User: How can an antibody grip a surface where exposed strand backbone and hydrophobic side chains lie among acidic residues? The target is the sulfurtransferase complex subunit TusB from Marinobacter.

Target sequence: MTSLHTLHILNKTPGHPRSAACMEALRPGDALLLTENAVLALATSGCRGINIPVYALMPDVKARGLEQNAGEAALVSYPDMVDLTARAQHIISW

Starting antibody Fv: VH: QVQLVQSGAEVKKPGSSVKVSCKASGGSFRYSTISWVRQAPGQGLEWMGGIKPFVGRLNYAQKFQGRVTITADESTSTAYMELSSLRSEDTAVYYCARRSDTGYEYYRGYVWGQGTMVTVSS VL: QSVLTQPPSVSGAPGQRVTISCTGGNSYIGDENDVHWYQQLPGAAPKLLIYGNSNRASGVPDRFSGSQSGTSASLAITGLQADDEADYYCQSVNDDLFLSFFGGGTQLTVL

This is the structural model for those sequences.
């Protein structure tokens, strides 16, 4: 539970082809970090049913007024994001 | 609903250590920020430090740096605070407090334990 | 000595409005810090009233309000009730530094 295989960092909108590719690449032991416009997925059903940890960068959530939409996603600061990347064996930026 | 239950009151001698536990029930322990705050008799609240289990971040107030150790055990949903080299001035009620770091619970999941009285006297 | 300054006490009659200030300079109150407010009844643990400068916690009546301007934050209580008699604390939180400070506390007396 404390180890992290791959941290997937996504900054594309939910409708973008790379967002779909990212979602299909998720495996048990991975985590998903939503940044920039990818946090818009919190306002949709796009993150529902994801069975791995989902994080959202708090500055990007705040900038888009999505604090009340974040649901089960864990809200992280920039230093928290740095700590997550340090824990991951692999990082994929989408 | 989130509840925090702390370990019982302790009487300690100067120079010893105390370790206070804080067990969480309800909500996600991993996706939270656990803080430790103390209050000496008749005095105000004093932040001692905190831990975020999900990213492994922790920090301490400078006043307690070197004497305080904060840990978390996710398997038991329990946070710990250990204060060493105790002095009479460390006599206080020690509180744990939990903030949920998930968006849905972020605004509703900020709760405090009942407090643990630690008395340091010879 | 707290880095956040609160008045040691304030008082008001039932039905009146009171305001509790919290000042800390740019280092502790400003764009990079959030201010939270807590009520502590005698013999009890603190209870969150206001978070993120101005947002009421769940179950807190709208007669409690928080604001922040410049290097100062303020808690306002309107329609003062006897049950509001308590100690009130501000807290400055910097999530990036993972660091926080409490004000010295304000004892509110009703009547």
């Amino acid at each position: 539970m404390t180890s992290l295989h791959t941290l997937h960092i996504l900054n594309k909108t939910p409708g973008h082809p790379r967002s779909a590719a990212c979602m299909e690449a998720l495996r048990p032991g991975d985590a998903l970090l939503l940044t920039e416009n990818a946090v818009l997925a919190l306002a949709t059903s796009g993150c529902r049913g994801i069975n791995i940890p989902v994080y959202a960068l708090m500055p990007d959530v705040k900038a888009r007024g999505l604090e009340q939409n974040a649901g089960e996603a864990a809200l992280v600061s920039y230093p928290d994001m740095v700590d997550l990347t340090a824990r991951a064996q692999h990082i994929i930026s989408w | 609903q989130v509840q925090l239950v702390q370990s019982g009151a302790e009487v300690k001698k100067p120079g010893s250590s105390v370790k206070v536990s804080c067990k969480a029930s309800g909500g996600s322990f991993r996706y939270s920020t656990i803080s430790w705050v103390r209050q000496a008799p008749g005095q105000g609240l004093e932040w001692m430090g905190g831990i975020k289990p999900f990213v492994g971040r922790l920090n301490y107030a400078q006043k307690f740096q070197g004497r305080v150790t904060i840990t978390a055990d996710e398997s038991t949903s329990t946070a710990y605070m250990e204060l060493s080299s105790l002095r009479s001035e460390d006599t206080a009620v020690y509180y744990c407090a939990r903030r949920s770091d998930t968006g849905y619970e972020y605004y509703r999941g900020y709760v405090w334990g009942q407090g643990t009285m630690v008395t340091v006297s010879s | 000595q707290s880095v956040l300054t609160q008045p040691p006490s304030v008082s008001g009659a039932p039905g009146q409005r009171v305001t509790i200030s919290c000042t800390g300079g740019n280092s502790y109150i400003g764009d990079e810090n959030d201010v939270h407010w807590y009520q502590q009844l005698p013999g009890a643990a603190p209870k969150l009233l206001i978070y993120g400068n101005s947002n009421r916690a769940s179950g807190v009546p709208d007669r409690f309000s928080g604001s922040q301007s410049g290097t100062s934050a303020s808690l306002a209580i309107t329609g003062l009730q006897a049950d509001d008699e308590a100690d009130y604390y501000c807290q400055s939180v910097n999530d990036d530094l993972f660091l926080s400070f409490f004000g010295g506390g304000t004892q509110l007396t009703v009547l």

Expert: It has to satisfy hydrogen bonds, cover nonpolar surface and accommodate charge together. The structures here are models, so every effect on binding is a prediction, not a measurement. H: and L: mark the heavy and light chains, unprefixed residues belong to the target, and numbering is sequential along each chain.

Initially, CDR-H3 pairs with the backbone of Gly71, Ala73 and Leu75. H:Tyr31 and H:Phe54 rest against Tyr55, while H:Lys52 forms a salt bridge with Asp80, and H:Arg57 with both Asp80 and Asp83.

User: The first step changes H:phenylalanine 54 to tyrosine and L:alanine 57 to proline. What happens?

Expert: The pair is expected to enhance affinity and is carried forward. In CDR-H2, H:Tyr54 keeps the Tyr55 contact and its backbone hydrogen bond to Arg87, but leaves Ala74 and Val76. H:Arg30 no longer lies near Arg87, possibly easing repulsion. Neither L:Ala57 nor its replacement steadily contacts the target, and the edits' contributions cannot be separated.

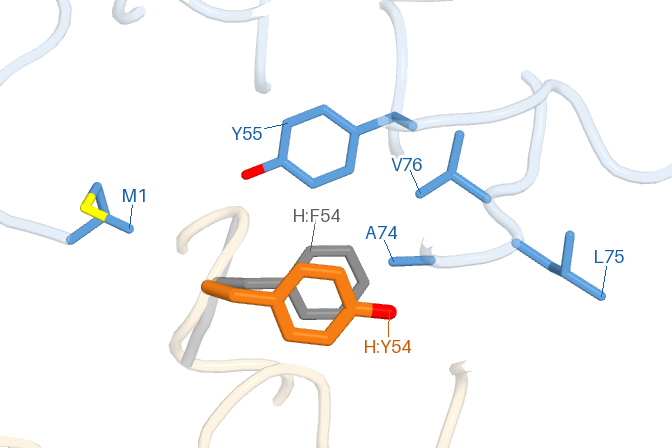
H:phenylalanine 54 to tyrosine near Tyr55, Ala74 and Val76, with the old side chain gray, the new one orange and target residues blue. The close-ups each come from a single predicted structure, whose polar contacts are dashed; the text counts only contacts that most of the models share.

User: What about H:valine 55 to isoleucine, H:arginine 57 to glutamate and H:tyrosine 106 to lysine?

Expert: The predicted effect is strongly negative, and the variant cannot be placed reliably. The original residues cover Asp80, Asp83, Leu84 and Met58. Putting glutamate beside two aspartates plausibly turns attraction into repulsion, though any of the edits may contribute.

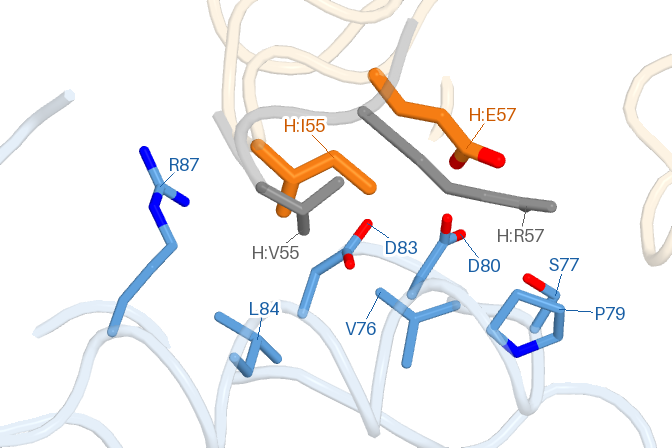
H:valine 55 to isoleucine and H:arginine 57 to glutamate near Asp80, Asp83 and Leu84.

User: And H:proline 53 to leucine?

Expert: It underperforms in silico. The proline grazes Met1 and Arg87, whereas leucine finds no lasting partner. H:Tyr54 gains Val76 and H:Tyr107 gains Glu67, but H:Arg57 loses Pro79. This mixed exchange does not clearly explain the decline.

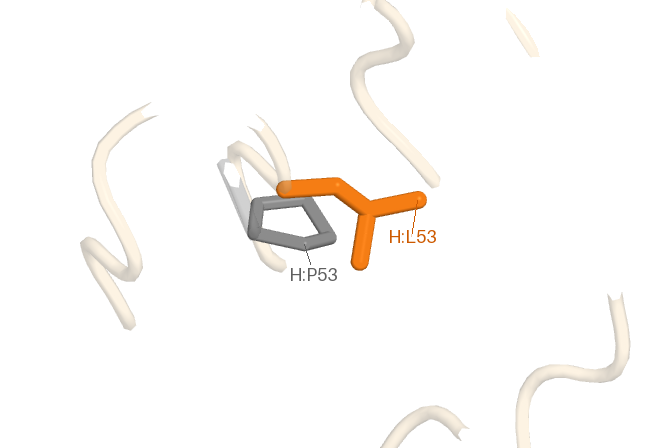
H:proline 53 to leucine, with no target residue near enough to show.

User: How does H:glycine 103 to aspartate fare?

Expert: This edit is expected to reduce affinity. The glycine's backbone hydrogen bonds with Gly71 and Ala73 disappear, leaving aspartate just brushing Ala70, and H:Thr102 loses Glu72. A carboxylate may be unwelcome so near Glu67 and Glu72.

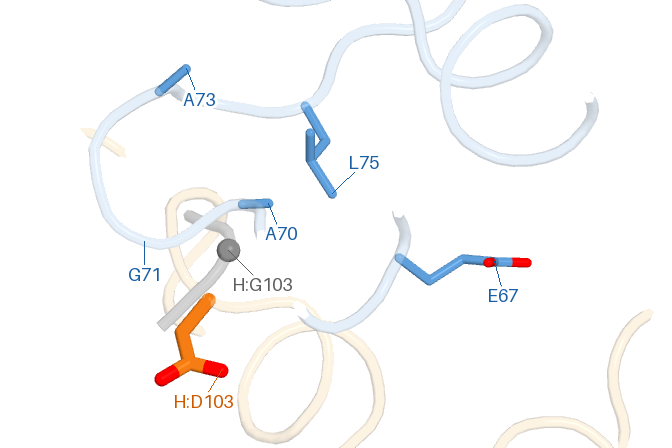
H:glycine 103 to aspartate near Glu67, Ala70, Gly71 and Ala73.

User: Suppose the step combines H:tyrosine 31 to arginine, H:valine 55 to proline and H:arginine 57 to lysine?

Expert: That combination underperforms badly in silico, with no dependable binding geometry. It alters the packing on Tyr55, Ala74 and Leu84 and the salt-bridging side chain all at once. Proline might also distort CDR-H2, but no single cause is isolated.

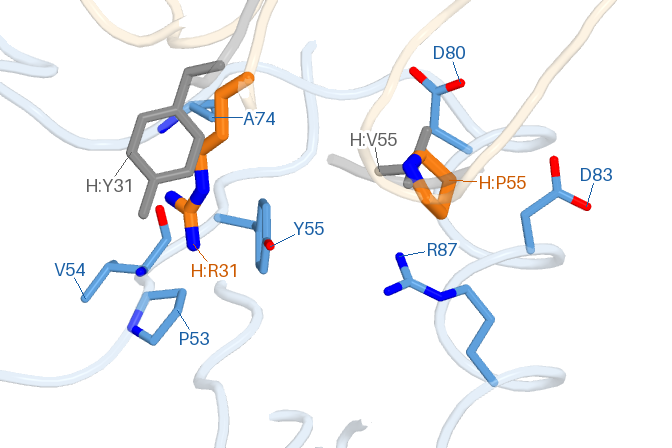
H:tyrosine 31 to arginine and H:valine 55 to proline, overlaid on the earlier pose near Tyr55, Ala74 and Asp80.

User: What comes of H:tyrosine 31 to phenylalanine with H:proline 53 to leucine?

Expert: The predicted effect is negative. In CDR-H1, phenylalanine keeps Tyr55 and Ala74 and adds the target's Pro53, while leucine again lacks a steady contact. H:Arg57 loses its packing against Asp80, and L:Asp95 comes near that same acid, which may offset the added contact.

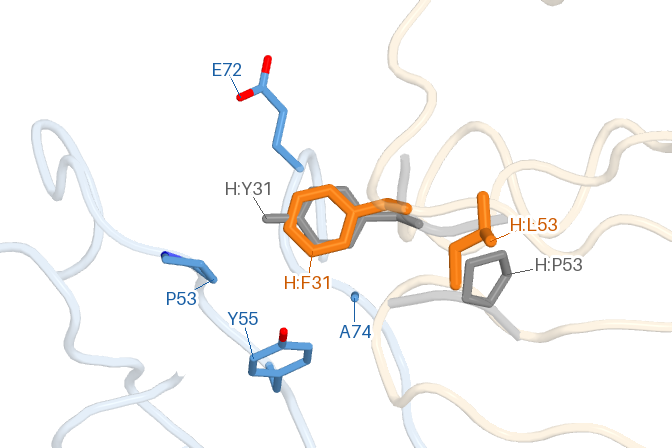
H:tyrosine 31 to phenylalanine and H:proline 53 to leucine, with target Pro53, Tyr55 and Ala74.

User: And those same two edits together with H:aspartate 101 to asparagine?

Expert: The trio outperforms the best design so far in silico, and all three edits stay. Only the asparagine distinguishes it from the previous step, so that edit makes the difference in this background. Both residues pair with Leu75 through the backbone, suggesting that the benefit comes from removing a negative charge facing an acidic target. H:Tyr54 also trades its Tyr55 packing for Val76 and Asp80, hydrogen bonding to the latter.

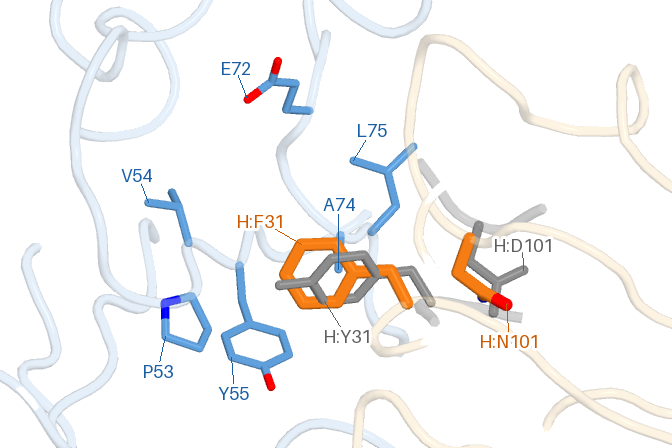
H:tyrosine 31 to phenylalanine and H:aspartate 101 to asparagine near Tyr55, Ala74 and Leu75.

User: What follows from H:phenylalanine 31 to arginine, H:glycine 56 to aspartate and H:asparagine 101 to serine?

Expert: Together they are expected to reduce affinity. H:Arg31 forms a salt bridge with Glu72, H:Asp56 forms one with Arg87, and serine preserves the Leu75 backbone bond. However, the ring's contacts with Pro53, Tyr55 and Ala74 vanish, as does H:Tyr54's hold on Asp80. The new ion pairs apparently cannot compensate.

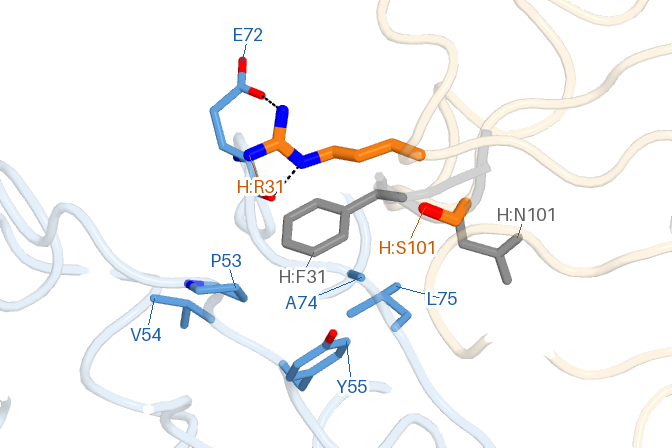
H:phenylalanine 31 to arginine and H:asparagine 101 to serine near Tyr55, Glu72 and Leu75.

User: How about H:arginine 57 to histidine alone?

Expert: Predicted affinity is essentially unchanged, so arginine stays. Histidine gives up the Asp83 salt bridge and only skims that residue, while H:Asn101 gains a hydrogen bond to the Leu75 backbone. The bridge therefore seems dispensable here.

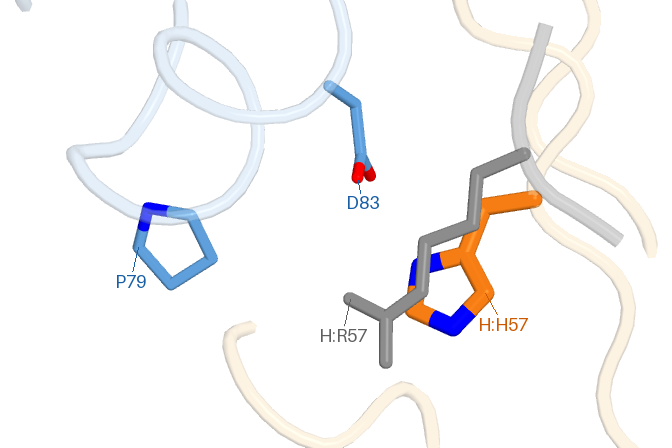
H:arginine 57 to histidine near Pro79 and Asp83.

User: What do H:glycine 103 to tryptophan and H:tyrosine 104 to lysine do?

Expert: The predicted effect is neutral, and neither is kept. Tryptophan exchanges glycine's backbone bonds for packing against Glu67, Gln68 and Leu75. Lysine retains the Gly71 backbone bond and adds a salt bridge to Glu72. Gains and losses may cancel.

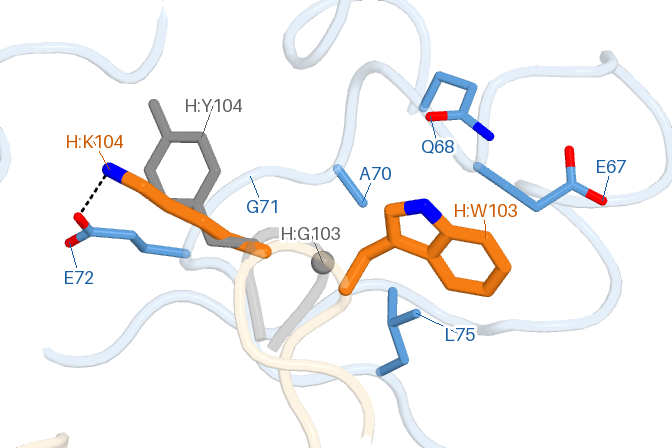
H:glycine 103 to tryptophan and H:tyrosine 104 to lysine near Glu67, Gln68, Glu72 and Leu75.

User: And H:phenylalanine 31 to leucine with H:threonine 102 to isoleucine?

Expert: This variant roughly ties in silico and is not adopted. Leucine retains only Ala74 among the ring's partners, and isoleucine keeps Glu72 but loses Ala73. New contacts from H:Val55 to Leu84 and H:Arg57 to Pro79 may make up the difference.

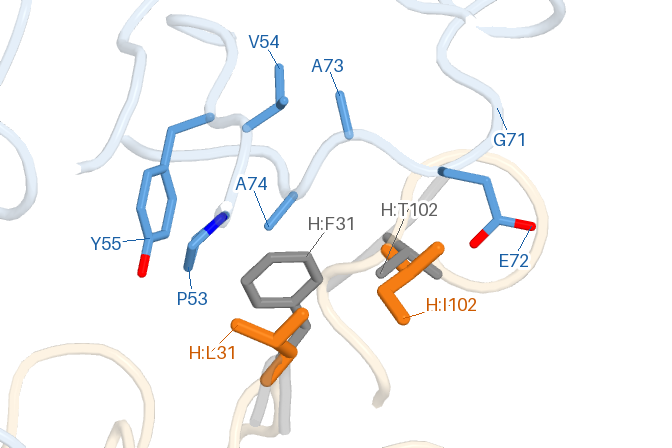
H:threonine 102 to isoleucine and H:phenylalanine 31 to leucine near Tyr55, Glu72 and Ala74.

User: What about H:tyrosine 107 to arginine and L:asparagine 33 to tyrosine?

Expert: These edits are expected to enhance affinity, and both carry forward. The contacts do not explain why. Neither original residue steadily engages the target, nor does L:Tyr33, and H:Arg107 actually sits near the positive Lys62. Better overall charge balance is possible but unproven.

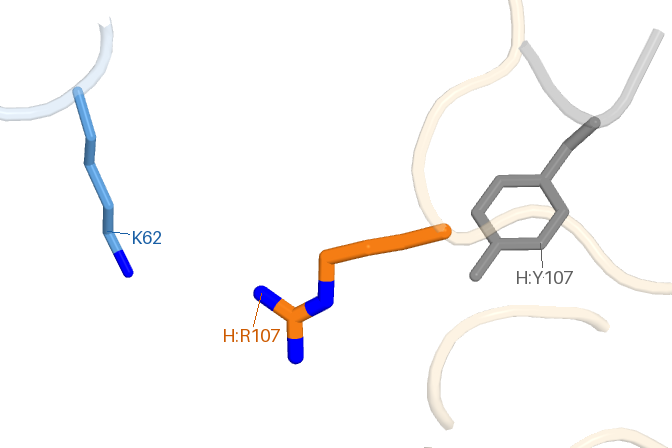
H:tyrosine 107 to arginine near Lys62, with the old binder overlaid on the new pose.

User: How does H:glutamate 105 to glycine turn out?

Expert: The predicted effect is positive, making this the best design so far. Neither residue has a stable target contact, so charge removal or added loop freedom may be responsible. H:Thr102 gains Ala73 and framework H:Glu74 hydrogen bonds to Thr2, although H:Tyr104 loses its backbone bond with Gly71.

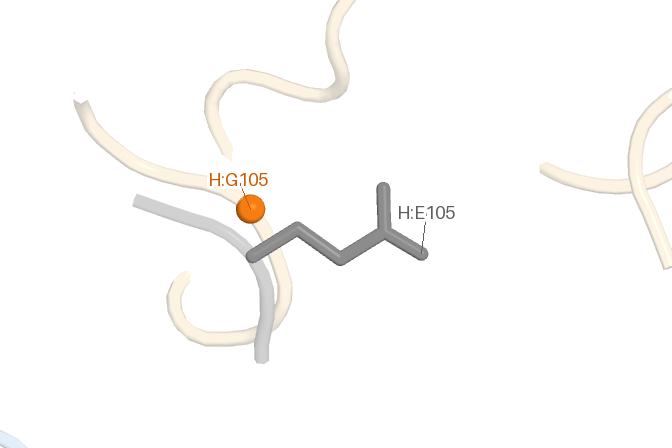
H:glutamate 105 to glycine, with no target residue close enough to draw.

User: What does H:phenylalanine 31 to arginine do on its own?

Expert: It underperforms in silico. Arginine keeps Ala74 and engages Glu72 through a salt bridge and a hydrogen bond, but abandons Pro53 and Tyr55. H:Gly103 also loses its Ala73 bond. This patch appears to prefer nonpolar contact to an ion pair, which must compete with water.

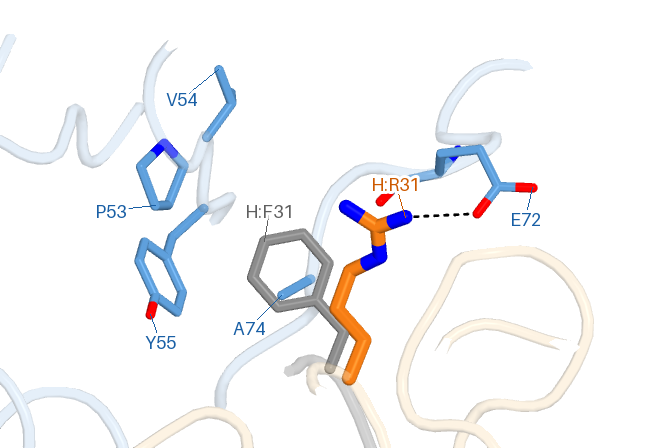
H:phenylalanine 31 to arginine near Pro53, Tyr55, Glu72 and Ala74.

User: And H:leucine 53 to glycine with H:asparagine 101 to glutamine?

Expert: The pair is expected to reduce affinity sharply. Glycine loses the Met1 contact that leucine now makes, and L:Asp96 leaves Pro79. Yet glutamine preserves the Leu75 hydrogen bonds and H:Arg57 regains Asp80, so the contacts poorly explain a drop this large.

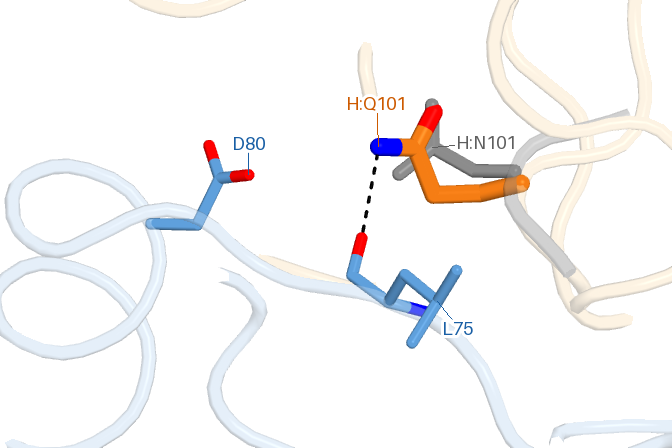
H:asparagine 101 to glutamine near Leu75 and Asp80.

User: What happens with H:threonine 102 to tryptophan, H:glycine 103 to threonine and H:tyrosine 104 to histidine?

Expert: Here the predicted effect is strongly negative. Tryptophan keeps the same partners, Glu72 and Ala73. H:Thr103 touches Leu75 and retains the Ala73 bond, but now reaches Gly71 through its side chain. Histidine largely loses tyrosine's packing on Gly71 and Glu72, and H:Leu53 leaves Met1. The loop may fit less well, though no single edit can be blamed.

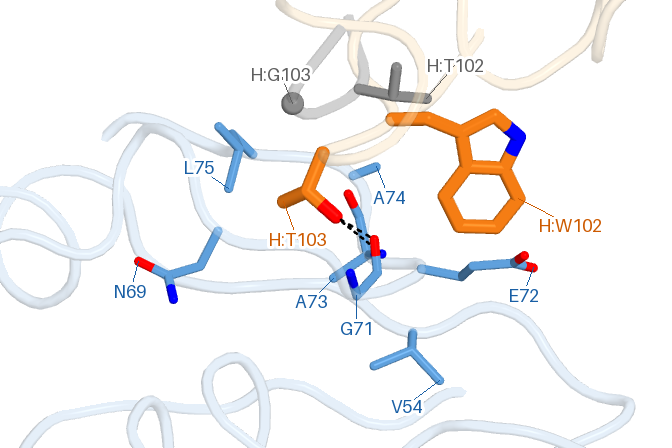
H:glycine 103 to threonine and H:threonine 102 to tryptophan near Gly71, Glu72, Ala73 and Leu75.

User: Which design is best overall?

Expert: The one from the H:glutamate 105 to glycine step, which far outperforms the start in silico and has a confidently modeled interface. It carries H:Phe31, H:Leu53, H:Tyr54, H:Asn101, H:Gly105, H:Arg107, L:Tyr33 and L:Pro57.

Final sequence: VH: QVQLVQSGAEVKKPGSSVKVSCKASGGSFRFSTISWVRQAPGQGLEWMGGIKLYVGRLNYAQKFQGRVTITADESTSTAYMELSSLRSEDTAVYYCARRSNTGYGYRRGYVWGQGTMVTVSS VL: QSVLTQPPSVSGAPGQRVTISCTGGNSYIGDEYDVHWYQQLPGAAPKLLIYGNSNRPSGVPDRFSGSQSGTSASLAITGLQADDEADYYCQSVNDDLFLSFFGGGTQLTVL

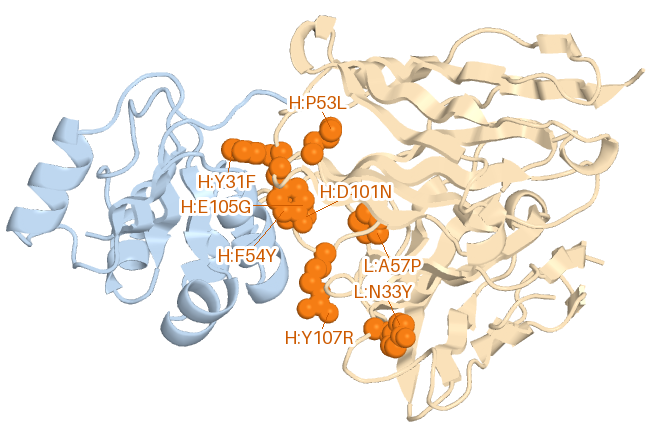
The final complex, with the target pale blue, the binder pale orange and side chains that differ from the start as orange spheres.

User: What does this target want from a binder?

Expert: The predictions favor a CDR-H3 that pairs with the target's backbone, with neutral H:Asn101 at Leu75 and H:Gly103 at Gly71 and Ala73, supported by H:Tyr106 on Met58 and Leu75. They also favor a nonpolar side chain such as H:Phe31 over Pro53, Tyr55 and Ala74. In CDR-H2, H:Tyr54 supplies a ring and a hydrogen bond around Val76 and Asp80, and H:Lys52 supplies positive charge, while H:Arg57 tolerates histidine.

They disfavor arginine at H:31 and acidic residues at H:101, H:103 and H:105, and probably at H:57. In these models, an extra salt bridge is no assurance of a gain when it costs packing or backbone pairing.